Student: The target is a Tox-PAAR-like domain-containing protein from Burkholderiaceae: MSGVLTTASNVTCGHAGNVSTSSSTKLQVNGAAVLLKSGIAGQSIAGCSTPPASDASGPTAKPCATVASVTGGPATKLQAGGQPVMLDTLAGTTDGMVAKTTPQQLLAGIAGQTKLTAS

The starting minibinder has 79 residues: GEFHFSKVKAPQIFIKEGYKVTFSVEVDNIPVTVYFSRKNGKIKVRAKKKGKPTKSLIRKVAKEIKEEVNFDVEKAFLN

Backbone model:
């Protein structure tokens, strides 16, 4: 059982950045709609703390700006709009760069509520 | 008016006792709010709408619950 992510949940890049999530689903916890994969994948990130940097060969660091992929976190037992809801087992990547390494693989979610859990 | 379902076949979910999860639906242009809760280890499903619900509306609400959130609900009681 894992916490259900909503538009009020904290979805982060792992470098203090916050994903701007969205949802038009009709299922709500504390008045906040539950998230689907489509409300996280490709969404913008604000406030990533990675400072930009480069060397003679090109960029070596840049802040996360966009969710690049969602690789885990969908529920198997709960849907909204006929699609799996996203859980706080969220995993994925962002377009950030640290030490010439991109994408970054620290996409994560904190449900921020204990009312609804699912598998 | 208010109505509820006596049989609920919900998948593996948990709702903390004392809390409600809401599902908002519009059936025949009538807003209906559905509440999911837990009591005595079971998931309870109640719905509220303005005015007295018809049997047809109750059936359509049950269909929306199955299609949108994958809960099977049966038998409805009027408040």
């Amino acid at each position: 059982m894992s916490g259900v992510l909503t538009t009020a949940s904290n979805v982060t890049c792992g470098h203090a950045g916050n994903v701007s999530t969205s949802s038009s689903t009709k299922l709500q916890v504390n008045g906040a709609a539950v998230l689907l994969k489509s409300g996280i994948a490709g969404q913008s990130i604000a406030g990533c703390s990675t400072p930009p940097a480069s060397d003679a060969s090109g960029p070596t660091a840049k802040p996360c700006a966009t969710v690049a992929s969602v690789t885990g976190g969908p529920a198997t037992k709960l849907q909204a709009g006929g699609q799996p809801v996203m859980l706080d087992t969220l995993a994925g990547t962002t377009d950030g760069m640290v030490a010439k390494t991109t994408p970054q693989q620290l996409l994560a979610g904190i449900a921020g509520q204990t009312k609804l859990t699912a598998s | 008016g208010e109505f509820h379902f006596s049989k609920v076949k919900a998948p593996q979910i948990f709702i903390k006792e004392g809390y409600k999860v809401t599902f908002s639906v519009e059936v025949d242009n009538i807003p209906v709010t559905v509440y999911f809760s837990r009591k005595n280890g079971k998931i309870k499903v109640r719905a509220k709408k303005k005015g007295k619900p018809t049997k047809s509306l109750i059936r359509k609400v049950a269909k929306e619950i199955k299609e949108e959130v994958n809960f099977d609900v049966e038998k409805a009681f009027l408040n």

Where do they meet?

Tutor: Binder strand 2 runs along target K26 to Q28, the binder loop around I13 lies against target K77, L78 and K115 to S119, and binder E68 and N70 reach target G81 and Q79. All structures and binding changes here are computed, with no measurement to confirm them.

Student: What does I13->H/E68->M do in round one?

Tutor: It is predicted to be strongly deleterious. I13 originally rests against target L78, and E68, in helix 1, bonds backbone to backbone with target G81. The variant has no reliable placement, so neither substitution can be singled out.

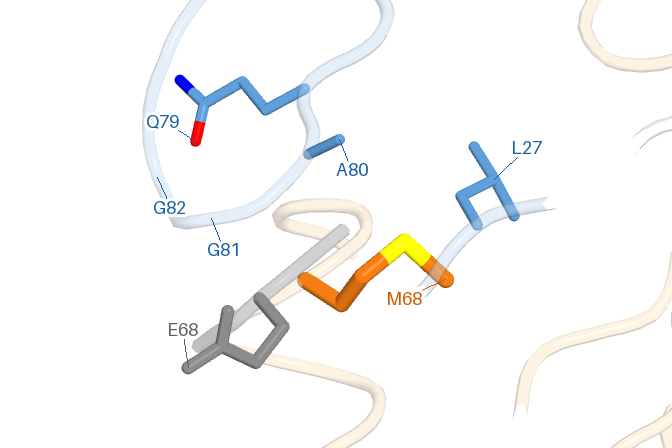
E68->M laid onto the earlier pose near target L27 and Q79 to G82, with the old side chain gray, the new orange and the target blue. In every panel, a dashed line is a polar contact in that particular model; the text goes by what most predictions agree on, which may be fewer bonds.

Student: And T22->Y?

Tutor: That is predicted to be probably deleterious. Tyrosine keeps this strand position's backbone bond to target Q28 and adds packing and hydrogen bonding there, but the binder shifts. The extra contacts don't explain the result.

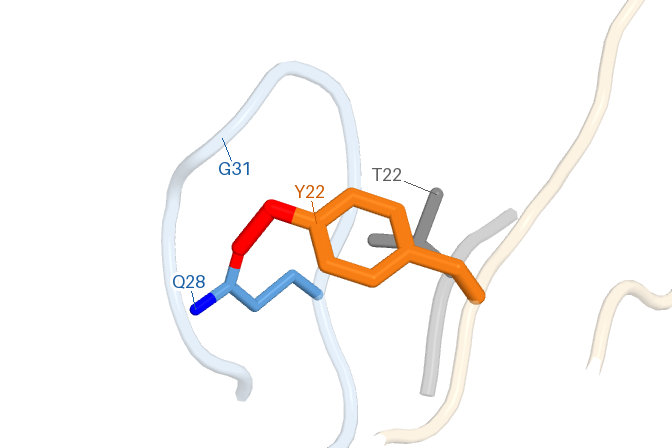
T22->Y beside target Q28 and G31.

Student: What about I13->N/V21->W?

Tutor: The pair is predicted to be deleterious. V21, on strand 2, normally nestles against target L27 and L116. The new pose is uncertain; tryptophan may crowd those leucines, or polar asparagine may suit target L78 poorly.

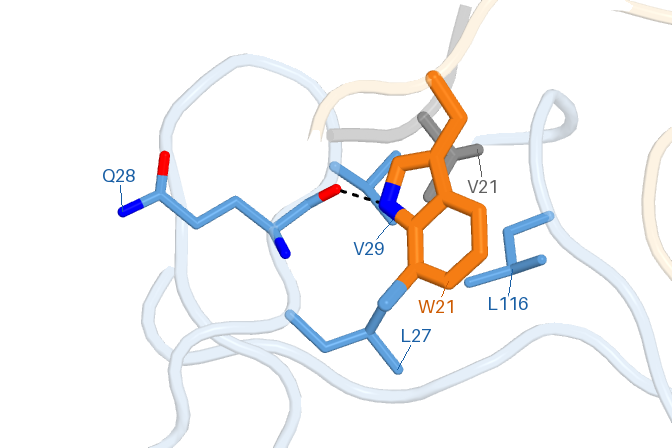
V21->W among target L27, Q28, V29 and L116.

Student: How does Q12->T/N70->Y fare?

Tutor: It is predicted to be deleterious. In the starting loops, Q12 touches target K77 and bonds to target S119 through the backbone, while N70 meets target Q79. The variant cannot be placed confidently, leaving the cause open.

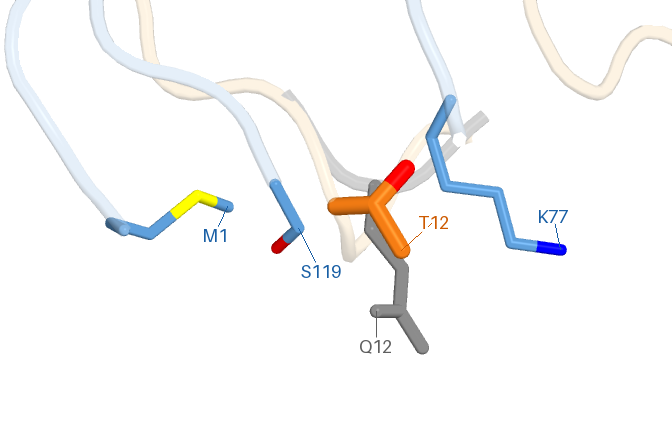
Q12->T near target M1, K77 and S119.

Student: And Y19->W/V21->F?

Tutor: A strongly deleterious effect is predicted. Loop residue Y19 lies against target K115 beforehand, and no dependable pose emerges afterward. Extra bulk at 21 may again crowd the target leucines, though it isn't isolated.

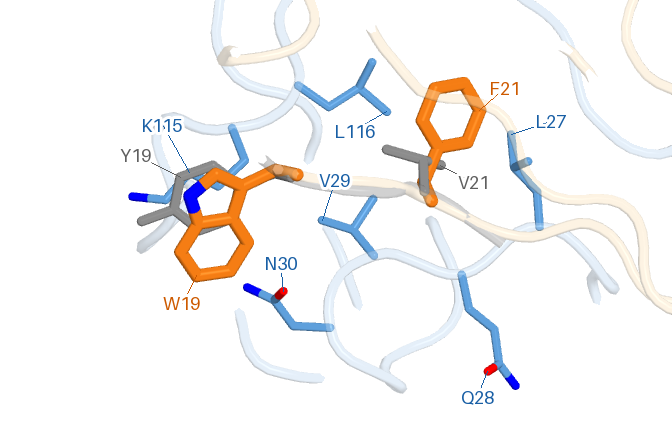
Y19->W/V21->F near target L27 to N30, K115 and L116.

Student: What comes of I13->Y/F36->V?

Tutor: This round is predicted to be deleterious. Tyrosine extends from target L78 to L116 and A118, while valine on strand 3 loses F36's faint touch on target L27. Either could be responsible.

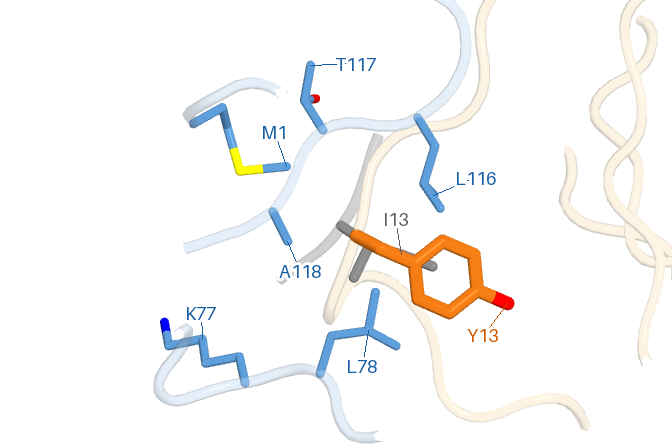
I13->Y with target L78, L116 and A118.

Student: And T22->Q?

Tutor: Glutamine is predicted to be deleterious, and the backbone pairing with target Q28 can no longer be placed reliably. Threonine's branched side chain favors strands, which may explain its edge over both glutamine and tyrosine.

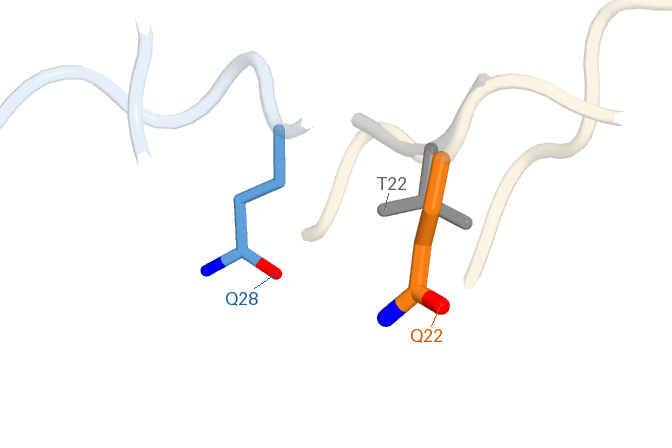
T22->Q beside target Q28.

Student: What about Q12->D/F23->L?

Tutor: It is predicted to be strongly beneficial and replaces the start as the running best. On strand 2, leucine keeps phenylalanine's contact with target K26 and adds target L27. Aspartate only grazes target M1, K77 and S119, losing the backbone bond. Binder F14 now touches target M1, and E68 forms a salt bridge with target K26. Leucine may fit the hydrophobic surface better, but the credit belongs to the pair.

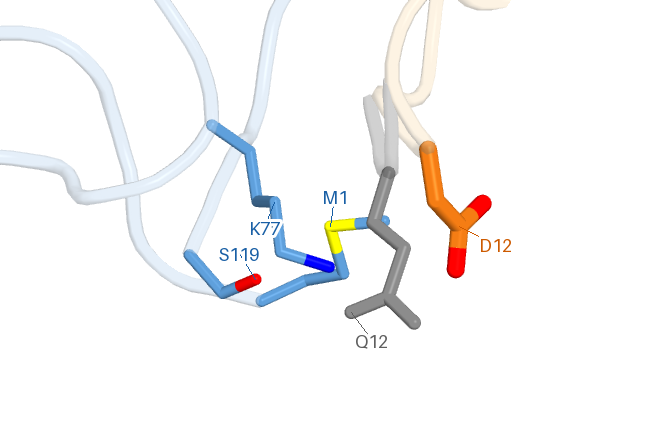
Q12->D near target M1, K77 and S119.

Student: What does I13->Y do on that background?

Tutor: Alone, it is predicted to be strongly deleterious. The ring keeps target L78 and reaches L116 and A118 but leaves K77. Binder P11 and F36 lose packing, and E68 loses a backbone bond to target G82, suggesting that the bulk unsettles the wider interface.

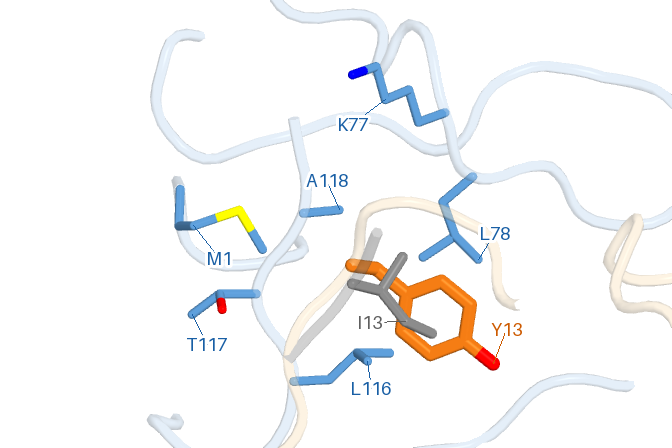
I13->Y amid target K77, L78, L116 and A118.

Student: And L23->V/S24->E?

Tutor: Together they are predicted to be deleterious. Valine still meets target K26 and L27, and glutamate retains serine's backbone bond to target K26. Other contacts come and go, offering no clear explanation.

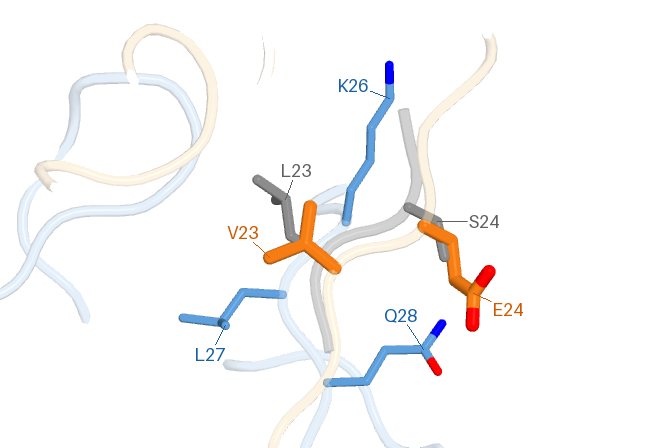
L23->V/S24->E along target K26, L27 and Q28.

Student: How about K20->A?

Tutor: This substitution is predicted to be beneficial and joins the running best. The loop lysine has no stable target contact, whereas alanine bonds backbone to backbone with target N30 and rests against target K115. Binder I13 and V21 gain packing as P11, F14 and Y19 lose some. Removing a long, positive side chain plausibly lets the loop approach the target lysine.

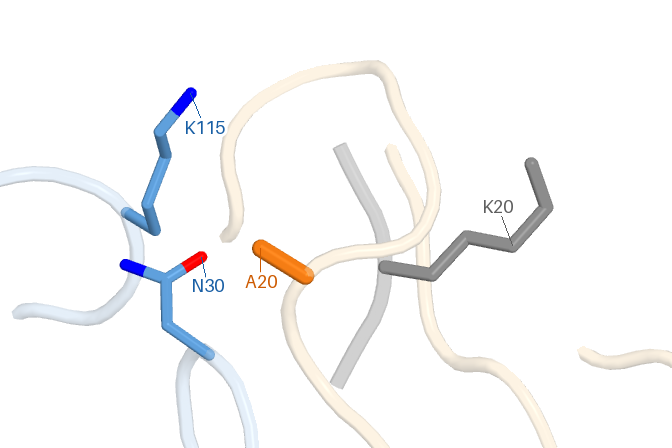
K20->A beside target N30 and K115.

Student: And F14->S/E68->F?

Tutor: The prediction is strongly deleterious. The binder docks differently: position 14 switches its backbone bond from target T117 to Q28, and position 68 leaves target K26 and G81 for M1, K77, T117 and A118. Losing the acid near target K26 may contribute.

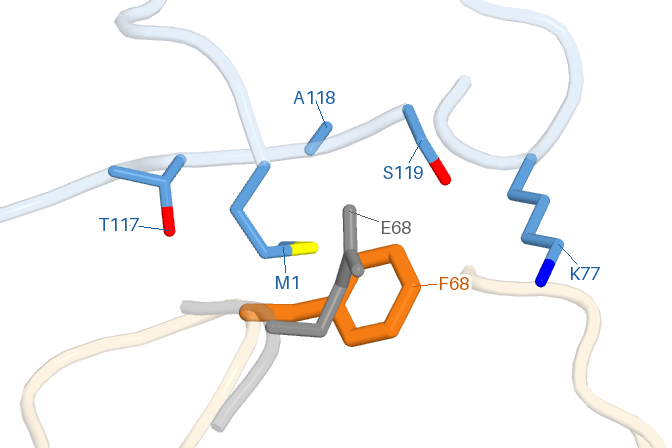
E68->F near target M1, K77, T117 and A118, with the old binder laid onto the new pose.

Student: What happens with L23->I/N70->Y?

Tutor: They are predicted to be strongly deleterious. Isoleucine preserves leucine's contacts. N70 hydrogen-bonds to the backbone of target K77 and Q79 and lies against L78 and Q79, but tyrosine engages only Q79. Binder A20 also loses its bond to target N30. Position 70 is a suspect, though not isolated here.

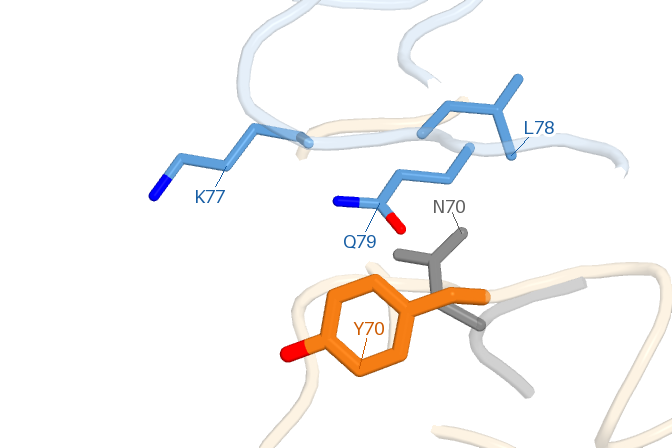
N70->Y beside target K77, L78 and Q79.

Student: And N70->I alone?

Tutor: It is predicted to be strongly deleterious. Isoleucine holds no lasting target contact, and its side chain cannot hydrogen-bond. Asparagine's small amide seems well matched to the exposed backbone of this target loop.

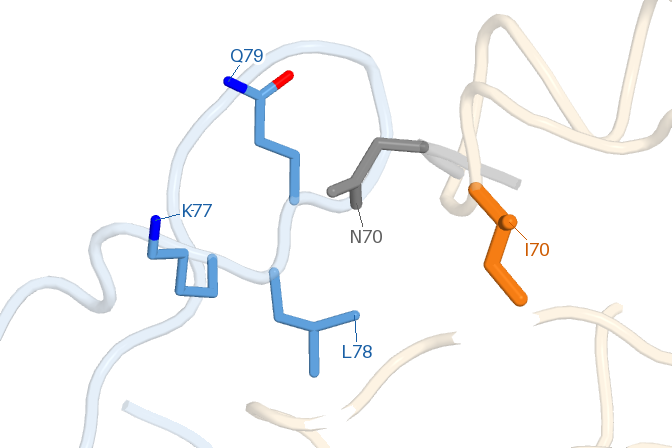
N70->I beside target K77, L78 and Q79.

Student: What about F14->T?

Tutor: That is predicted to be neutral, so the running best stands. The backbone bond to target T117 survives, suggesting that the aromatic ring is dispensable.

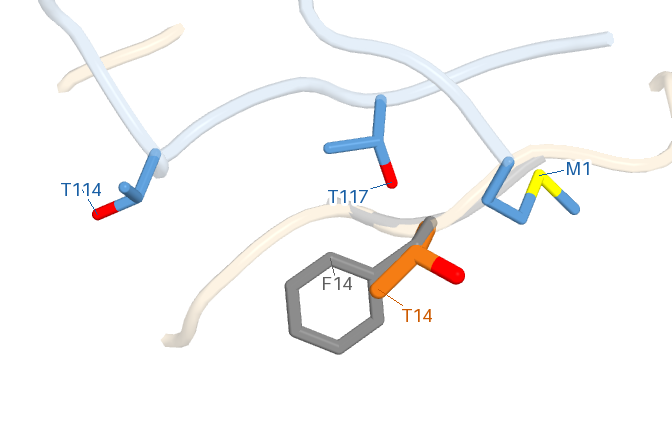
F14->T near target M1, T114 and T117.

Student: How does E68->D/N70->E turn out?

Tutor: This pair is predicted to be strongly deleterious. In a different pose, aspartate bonds to the backbone of target N30 and forms a salt bridge with target K115, while glutamate lies against target Q28. These apparently cannot replace the former hold on target K26 and the loop from K77 to G81.

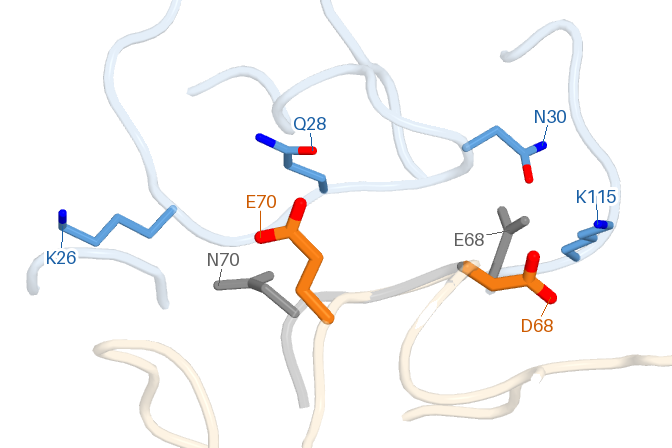
E68->D/N70->E near target K26, Q28, N30 and K115, with the old binder laid onto the new pose.

Student: And F14->Q/A20->L?

Tutor: The round is predicted to be strongly deleterious. Glutamine keeps the bond to target T117 and touches M1, but leucine merely brushes target Q28 to N30, losing alanine's bond and packing. The pose shifts, and V21, L23 and E68 lose contacts. Leucine may be too large here, though the pair leaves that unproven.

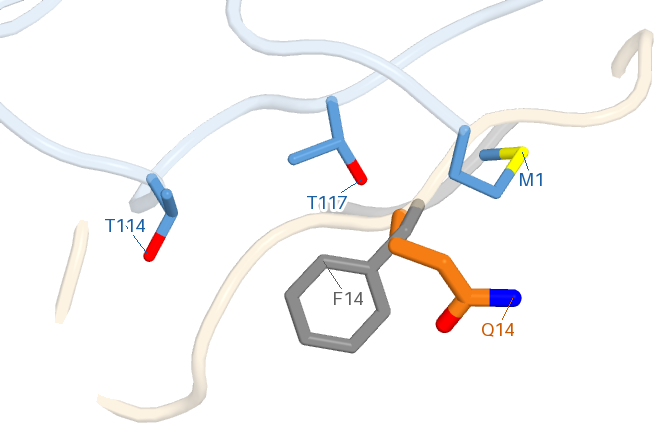
F14->Q near target M1, T114 and T117.

Student: What does I15->E/F71->V do?

Tutor: It is predicted to be strongly deleterious. Both original loop residues only skim the target, I15 at K115 and L116, F71 at L78. Glutamate instead grazes target M1 and T117, valine loses steady contact, and the backbone bonds from F14 and K16 to target T117 and K115 vanish. Perhaps the original hydrophobic residues support the binder's own shape.

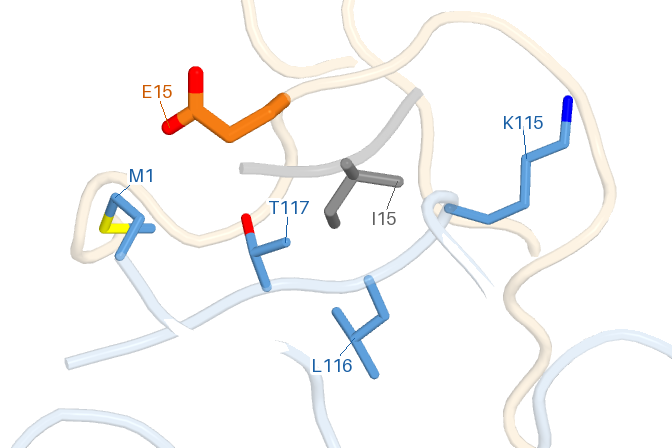
I15->E near target M1, K115, L116 and T117.

Student: And F14->Y?

Tutor: Tyrosine is predicted to be neutral and isn't carried forward. It keeps the backbone bond to target T117 and adds contact with target M1, amid gains and losses elsewhere. As with threonine, the backbone seems to matter most.

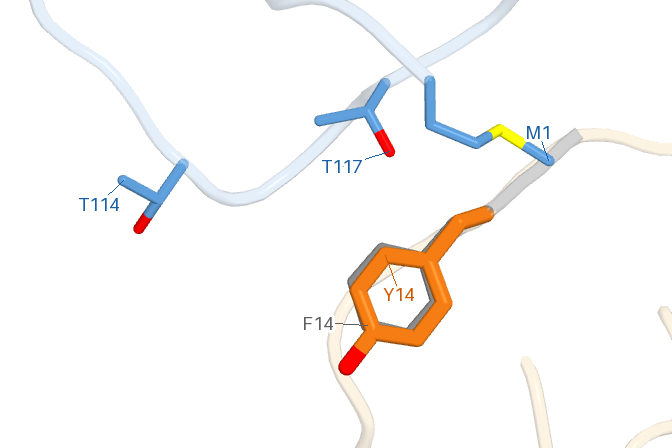
F14->Y near target M1, T114 and T117.

Student: Which design ranks best overall?

Tutor: The one carrying Q12->D/K20->A/F23->L, with a confidently modelled interface and predicted binding far better than the start's: GEFHFSKVKAPDIFIKEGYAVTLSVEVDNIPVTVYFSRKNGKIKVRAKKKGKPTKSLIRKVAKEIKEEVNFDVEKAFLN

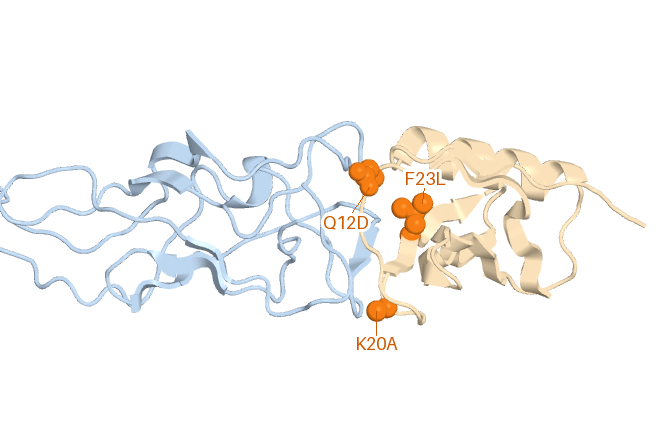
The final complex, with the target pale blue, the binder pale orange and side chains differing from the start as orange spheres.

Student: So what does this target want from a binder?

Tutor: The predictions favor backbone pairing supported by compact side chains. Binder F14 and K16 pair with target T117 and K115, and binder A20, T22 and S24 with target N30, Q28 and K26. Position 14 tolerates threonine or tyrosine, while 20 does best with small alanine and 22 with threonine.

They also favor medium aliphatic residues, I13, V21 and L23, against target L78, L116 and L27, although L23's gain comes only together with D12. N70 supplies an amide for the backbone of target K77 and Q79, and E68 an acid beside target K26.

They disfavor tyrosine at 13, glutamine at 22 and isoleucine at 70. Paired substitutions warn, less directly, against bulk at 20 or 21 and against replacing E68, I15 or F71. Extra local contacts seem to offer little when they disturb the rest of the interface.